# Designing a minibinder against a Flavobacteriaceae alpha/beta hydrolase

The target is an alpha/beta hydrolase from Flavobacteriaceae, possibly just one domain of the protein. Its site combines a beta strand available for backbone pairing, a neighbouring helix and a long loop.

Target sequence: MGVNPNKIGIQGSSAGGHLAATTGTHYTKSYIDNPLKTNLRPDFMILTYPVISMTDELTHMGSRNNLLGKNASAEEIKEFSNELHVTSETPPTFITHAIDDNDVIVQNSLVFIAALQKNKVPVESFFYANGGHGFGMDNPTSDVQWIAHCIDWILKINKK

Starting binder, 84 residues: RNSYFDVRIILVGVDEESFERARQILLQALALNGNVDIEDAEEDLEDFLKDVLDFFEDDEDDEDEERLFYFKIGNFTIPFALYR

A model of the two together, with the target as the first chain:
């Protein structure tokens, strides 16, 4: 029998992971003309080595500068630090990251997972010890690849 | 690719209502990015998704489980992965 119809996910990598997570945490406000009041909440999120936080301690500064400019206000930084905007209604999330990522430090994923768990949002993760930033669909340092686990997860969360 | 972010839209159980929601979700994401002209994106995305829906309905008897379509705007290429 099939999965539940009409499910829409967003997947994002690196800075695109920040964008994907923002769509899942900022959906209650429309940033577009939405006269039919279409539901803007993604049904699930897949975040691969994502930027999450815009704080000085955790952010990828290039990504922050691109989004907020070089003179970002404290208010902007807080608004777009997605770990601070998780609620019980935040979409179920799958996250993968390599612990040795020196471009987007793994603490971005860890703080988001902690926020999701605190709010009892379904979350699944797949961490590599090695692989660095940007491994994509296939991490050559590992015999086990995240995409198969992610597909199983998608089927699981969309099952009724 | 010259894009500074990498996103993909995933549709499970494709129909016209799913396409309208996907359109609005992506437009919201583009608006949150701040680097894309929303008026251009809105029109181009509407046309793109109409073409995808028409193609998918014509190919309804095909047993393929996944189809990839690519929406291009500015320097961004955004895959849509569609599952029946």
């Amino acid at each position: 029998m099939g999965v539940n119809p009409n499910k829409i996910g967003i997947q994002g990598s690196s800075a695109g992971g920040h964008l994907a997570a923002t769509t899942g945490t900022h959906y209650t406000k429309s940033y577009i003309d939405n006269p039919l009041k279409t539901n803007l909440r993604p049904d699930f999120m897949i975040l691969t080595y994502p930027v999450i936080s815009m704080t000085d301690e955790l952010t990828h500064m290039g990504s922050r500068n691109n989004l907020l400019g070089k003179n970002a206000s404290a208010e902007e930084i807080k608004e777009f630090s997605n770990e601070l905007h998780v609620t019980s209604e935040t979409p179920p999330t799958f996250i993968t990251h390599a612990i040795d990522d020196n471009d987007v430090i793994v603490q971005n994923s860890l703080v988001f997972i902690a926020a999701l768990q605190k709010n009892k949002v379904p979350v699944e993760s797949f961490f590599y010890a090695n692989g660095g930033h940007g491994f994509g669909m296939d991490n050559p340092t590992s015999d086990v690849q995240w995409i198969a686990h992610c597909i199983d997860w998608i089927l699981k969360i969309n099952k009724k | 690719r010259n894009s500074y972010f990498d996103v993909r839209i995933i549709l499970v159980g494709v129909d016209e209502e799913s396409f309208e929601r996907a359109r609005q979700i992506l437009l919201q994401a583009l608006a949150l990015n701040g680097n894309v002209d929303i008026e251009d994106a809105e029109e181009d995305l509407e046309d793109f998704l109409k073409d995808v829906l028409d193609f998918f309905e014509d190919d309804e008897d095909d047993e393929d489980e996944e189809r990839l379509f690519y929406f291009k705007i500015g320097n961004f290429t955004i895959p849509f992965a569609l599952y029946r």

The binder's first strand pairs with target Gly9, Gln11 and Ser13. Its first helix lies across target Ile8, the helix bearing target Leu19 and Thr22, and the target loop from Lys29 to Asp43.

All structures here are computed rather than measured, as is every verdict on whether a change strengthens, weakens or maintains binding. Each trial makes its replacements in the running best, which is initially the starting binder.

## The first helix and the paired strand

Trial 1 makes Ser18→Lys/Gln24→Ile in the first helix. Ser18 grazes target Asn6 and Ile8, while Gln24 rests on target Ile32 and Thr38. The design ranks about level, and the running best stays. Lys18 lies against target Lys7 and Ile8, and Ile24 adds target Leu40, but binder Val12 loses its backbone hydrogen bond to target Asn6 and binder Ile25 leaves target Ile8. Gains and losses may cancel.

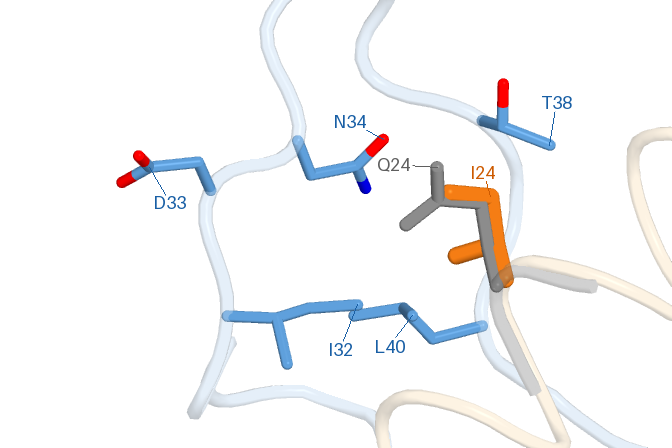
Gln24→Ile beside target Ile32, Thr38 and Leu40, with the old side chain gray, the new one orange and target residues blue. The close-ups each come from a single predicted structure, whose polar contacts are dashed; the discussion ignores those that don't recur across predictions.

Trial 2 tests Val7→Leu/Val12→Ala. Val7, in the strand, touches target Gly16 and Leu19; Val12, in the following loop, touches target Val3 and pairs with the backbone of target Asn6 and Lys7. The pair is predicted to be harmless, though it is not carried forward. Leu7 moves to target Ile10 and Ala20, and Ala12 keeps the bond to target Lys7. Both positions appear to tolerate other aliphatic side chains.

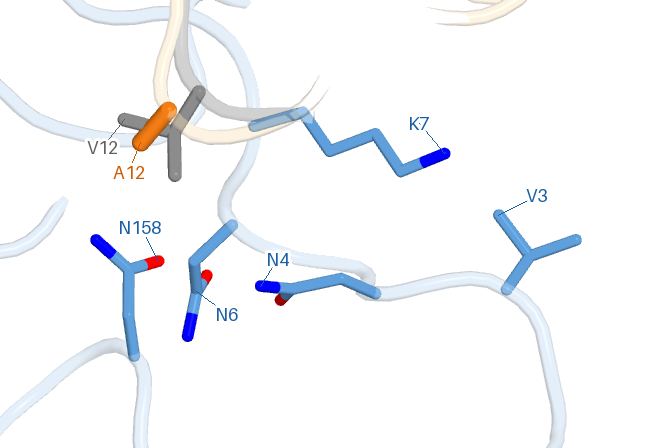
Val12→Ala with target Val3, Asn6 and Lys7.

Trial 3 introduces Phe5→Asn/Asn33→Tyr. Phe5, just before the strand, covers target Ala15, Gly16 and Leu19, and Asn33 meets the same leucine from the helix. This design ranks lower and is dropped. Tyr33 hydrogen-bonds to target His18 and Thr22 and reaches target Leu67, but Asn5 makes no lasting contact, and binder Ile25 loses target Ile8 and Pro42. The lost hydrophobic packing probably outweighs the additions.

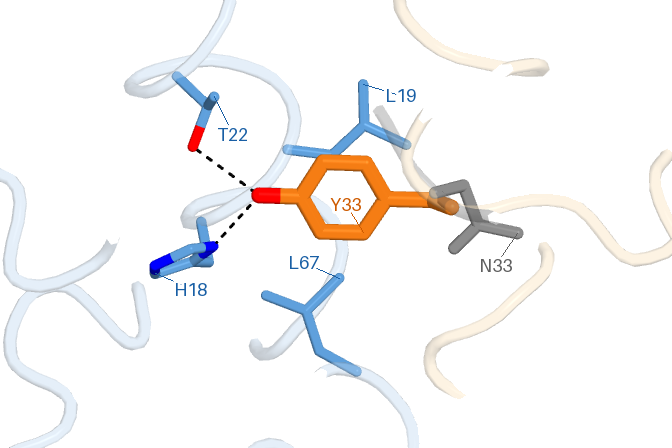
Asn33→Tyr among target His18, Leu19, Thr22 and Leu67.

## The helix along the target's long loop

In trial 4, Leu27→Phe/Ala29→Ser alters helix residues that touch target Ile32 and Leu19, respectively. The result ranks far lower and is discarded. The binder cannot be placed reliably, so contacts offer no explanation. A ring might crowd the loop, or a hydroxyl might sit poorly against leucine.

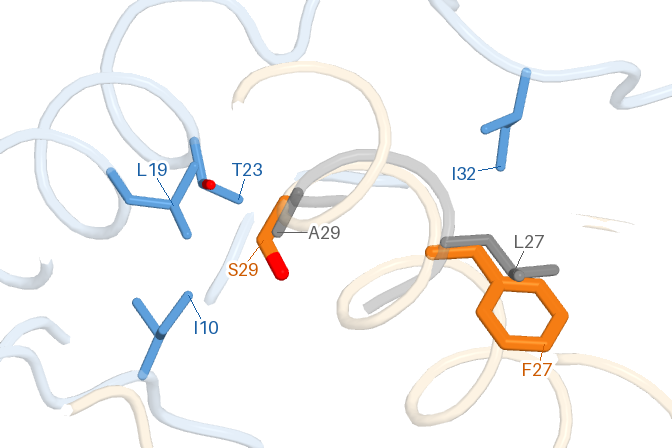
Leu27→Phe/Ala29→Ser with target Ile10, Leu19, Thr23 and Ile32.

Trial 5 combines Arg21→Val/Leu27→Met. Arg21 lies along target Ile8, Thr38 and Asn39, hydrogen-bonds to the backbone of target Asn39 and Arg41, and forms a salt bridge with target Asp43. Leu27 touches target Ile32. The combination is predicted to be very harmful and is not kept. No dependable binding arrangement emerges. Valine cannot reproduce arginine's polar network, a plausible cause, although Leu27 changes here as it does in trial 4.

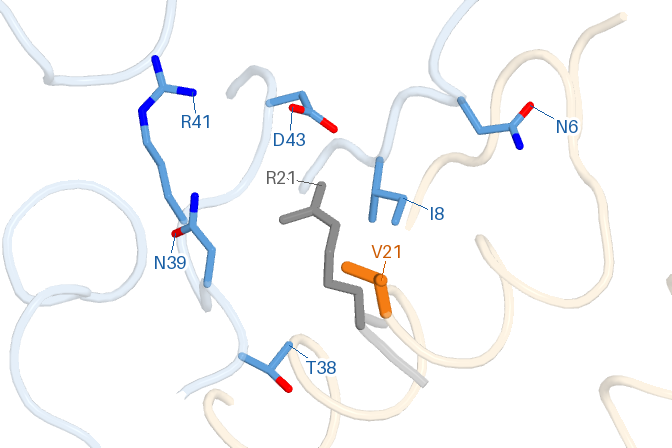
Arg21→Val with target Ile8, Thr38, Asn39, Arg41 and Asp43.

Trial 6 makes Glu20→Leu/Ala31→Gly. Glu20 only brushes target Thr38, whereas Ala31 sits against target Tyr31. The design ranks lower and is set aside. Leu20 finds no stable partner and Gly31 scarcely reaches target Tyr31 and Ile32. Despite some new contacts elsewhere, glycine may cost both methyl packing and helix stability.

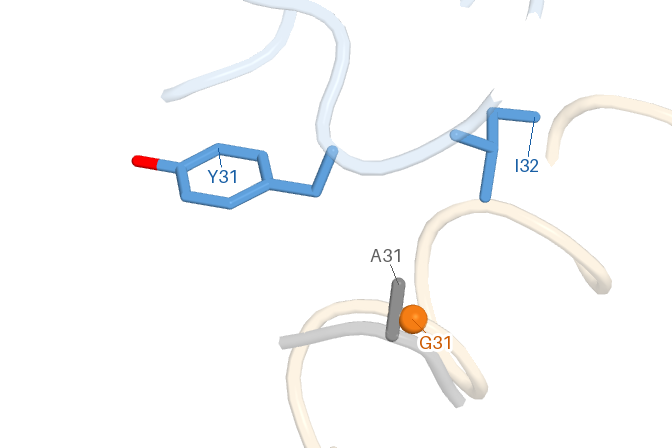
Ala31→Gly next to target Tyr31 and Ile32.

Trial 7 tries Val7→Asn/Gln28→Tyr. Val7 contacts target Gly16 and Leu19, while Gln28 hydrogen-bonds to the backbone of target Lys29 and Tyr31 and leans on that tyrosine. Ranking far lower, the variant is dropped. Its position on the target is uncertain. Either putting a polar amide at position 7 or removing the backbone-binding amide at 28 could be responsible.

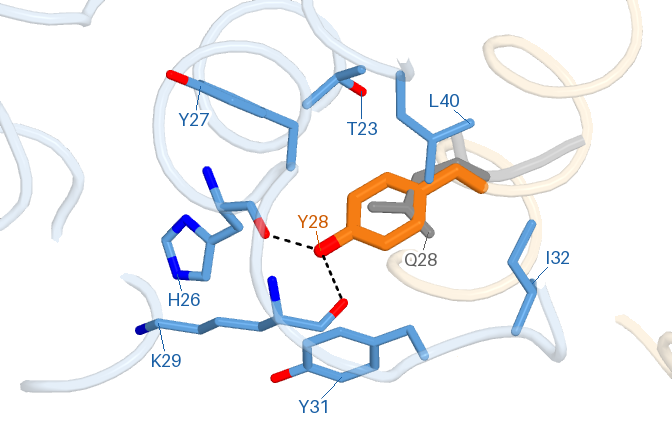
Gln28→Tyr with target Lys29, Tyr31, Ile32 and Leu40.

## Around the target's strand and helix

Trial 8 brings Ile9→Leu/Asp15→Lys. Strand residue Ile9 meets target Ile10, and loop residue Asp15 lightly touches target Asn6. The replacements are predicted to be harmful and are not retained. Leu9 still meets target Ile10, and the Lys15 backbone bonds to target Asn6, so the contacts do not explain the decline. Beta-branched isoleucine may simply support the strand better.

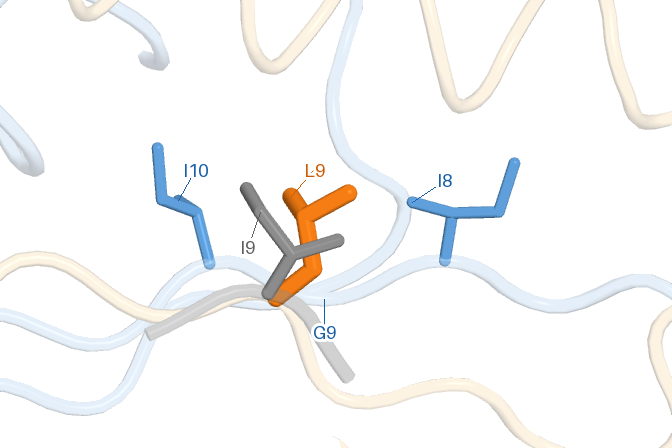
Ile9→Leu beside target Ile8, Gly9 and Ile10.

Trial 9 tests Val7→Lys/Leu32→Met. Val7 rests on target Gly16 and Leu19, and helix residue Leu32 on target Thr22 and Tyr31. The design ranks far lower, leaving the running best unchanged. Lys7 touches target Ala15 and Gly16, and Met32 adds target Thr23, but the binder shifts. Its Asp6 and Arg8 lose their backbone pairing, and its Ile10 now pairs with target Gln11. A charge in this nonpolar spot may push the strand out of register.

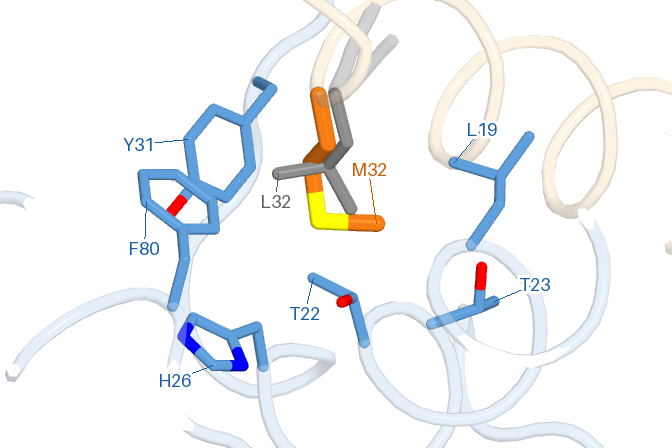
Leu32→Met with target Thr22, Thr23 and Tyr31.

Trial 10 pairs Asp6→Ser/Leu32→Phe. Asp6 lies against target Ser13, bonded backbone to backbone, and Leu32 contacts target Thr22 and Tyr31. This pair is predicted to be strongly harmful and is discarded. Ser6 bonds further to target Ser13 and Phe32 reaches target Phe80, while binder Ala31 loses target Tyr31. The ring might displace the helix, but the contacts hardly account for so large a fall.

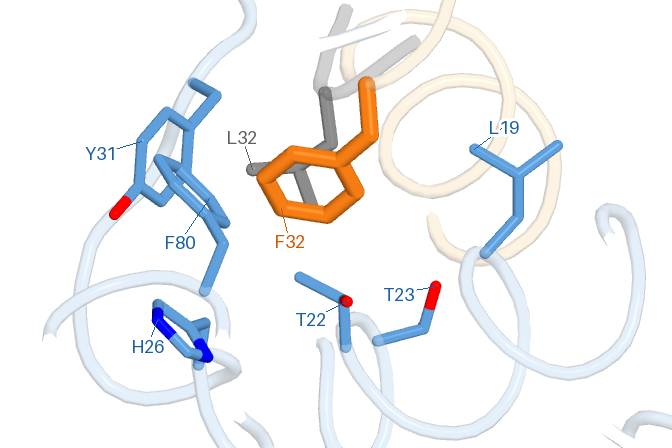
Leu32→Phe with target Thr22, Tyr31 and Phe80.

Trial 11 makes Phe5→Ser/Gln28→Tyr. Phe5 covers target Ala15, Gly16 and Leu19, and Gln28 bonds to the backbone of target Lys29 and Tyr31. The variant ranks far lower and is not kept. It yields no trustworthy complex. Tyr28 is shared with trial 7, making it a suspect, although neither trial isolates it.

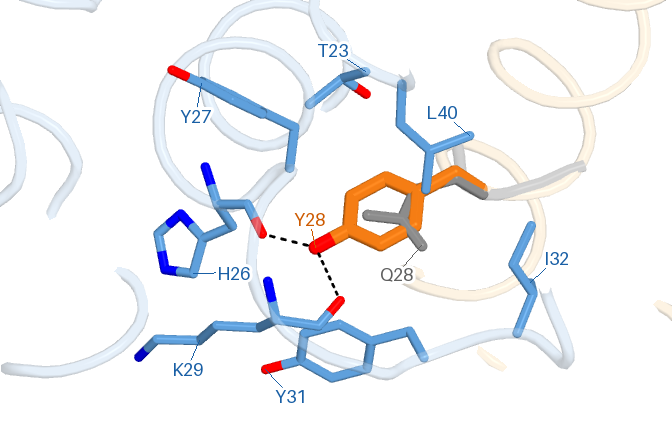
Gln28→Tyr near target His26, Lys29 and Tyr31.

Trial 12 applies Phe5→Val/Gly13→Glu on either side of the strand. Phe5 sits on target Ala15, Gly16 and Leu19, while Gly13 skims target Pro5 and Asn6. The result ranks lower and is dropped. Glu13 forms a salt bridge with target Lys7, but Val5 misses target Ala15, and binder Val12 and Ile25 lose target Asn6 and Ile8, respectively. Reduced coverage or lost glycine flexibility may offset the charge pair.

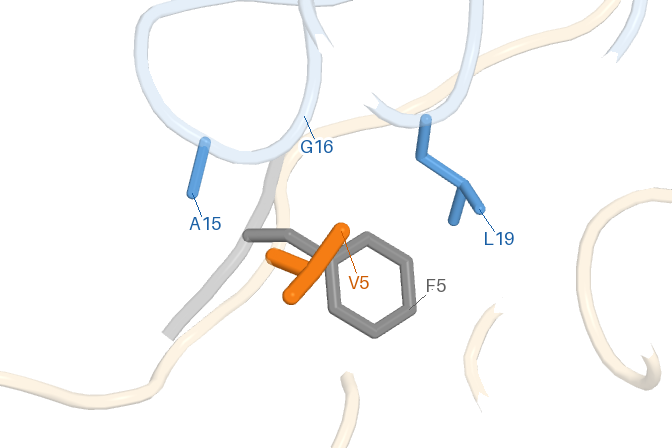
Phe5→Val with target Ala15, Gly16 and Leu19.

Trial 13 introduces Val7→Ile/Gln24→Met. Val7 touches target Gly16 and Leu19, and Gln24 touches target Ile32 and Thr38. The design ranks higher and becomes the running best. Both new residues keep those partners, and Met24 adds target Asn34. Isoleucine may fill its space more fully while flexible methionine follows the loop, but their contributions cannot be separated.

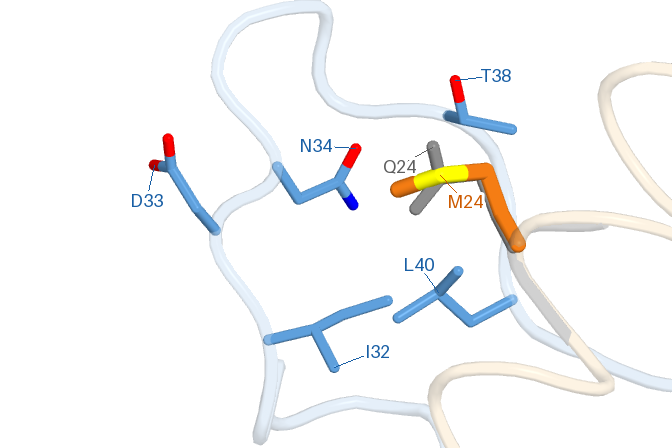
Gln24→Met with target Ile32, Asn34 and Thr38.

## The edges of the interface

Trial 14 makes Asn2→His/Val12→Leu in the design carrying Ile7 and Met24. Asn2 has no persistent target contact, and Val12 pairs with the backbone of target Asn6 and Lys7. The pair is predicted to be helpful and joins the running best. Leu12 retains the backbone bond only to target Lys7, but nestles against target Lys7, Phe44 and Asn158. Since His2 remains unengaged, leucine's longer reach is a plausible, though unisolated, explanation.

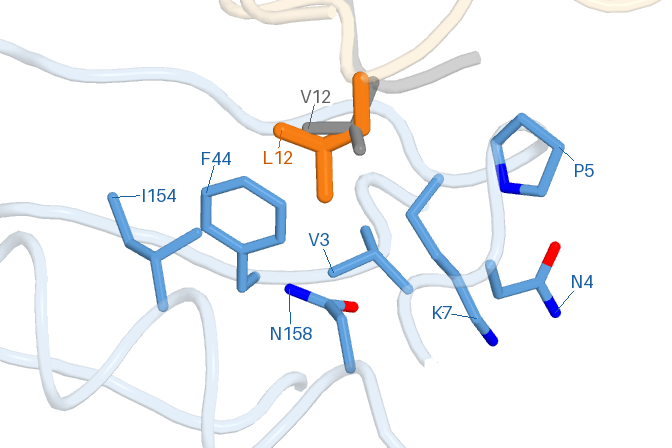
Val12→Leu with target Lys7, Phe44 and Asn158.

Trial 15 places Ile38→Glu/Glu43→Arg in the binder's second helix. Ile38 grazes target Ile32, and Glu43 has no regular target partner. The design ranks far lower and is not adopted. Neither new residue holds the target, and binder Gly13 and Asp15 even gain bonds to target Asn6, so contacts leave the result unexplained. The binder's own fold may be disturbed.

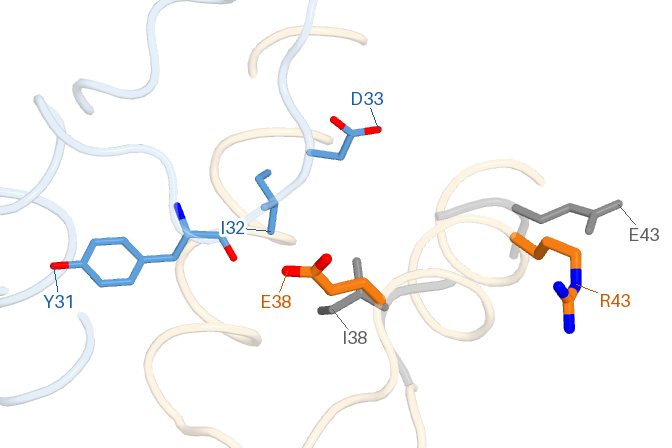
Ile38→Glu/Glu43→Arg with target Tyr31, Ile32 and Asp33.

## The whole interface

The overall best comes from trial 14 and carries Asn2→His/Val7→Ile/Val12→Leu/Gln24→Met. It ranks far higher than the start, and its interface is predicted with confidence.

Final binder: RHSYFDIRIILLGVDEESFERARMILLQALALNGNVDIEDAEEDLEDFLKDVLDFFEDDEDDEDEERLFYFKIGNFTIPFALYR

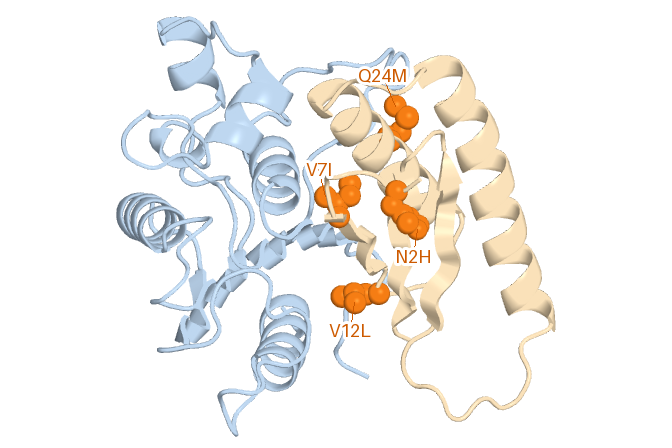
The final complex, with the target pale blue, the binder pale orange and side chains that differ from the start as orange spheres.

Because replacements come in pairs, preferences at single positions are inferences. The predictions favor a binder strand whose positions 6, 8 and 10 pair with target Ser13, Gln11 and Gly9. Alongside, they favor an aliphatic residue such as isoleucine at binder position 7, isoleucine at 9, and leucine at 12 reaching target Phe44.

On the binder's helix, they favor Arg21 and Gln28 for bonding to the target loop's backbone, with nonpolar packing from Met24, Ile25, Leu27 and Leu32 and small alanines at 29 and 31. They disfavor designs with polar or charged residues at 7, aromatic rings at 27, 28 or 32, glycine at 31, or the Glu38/Arg43 combination. They also favor keeping binder Phe5: it is not among the final steady contacts, yet every design with a smaller residue there ranks lower.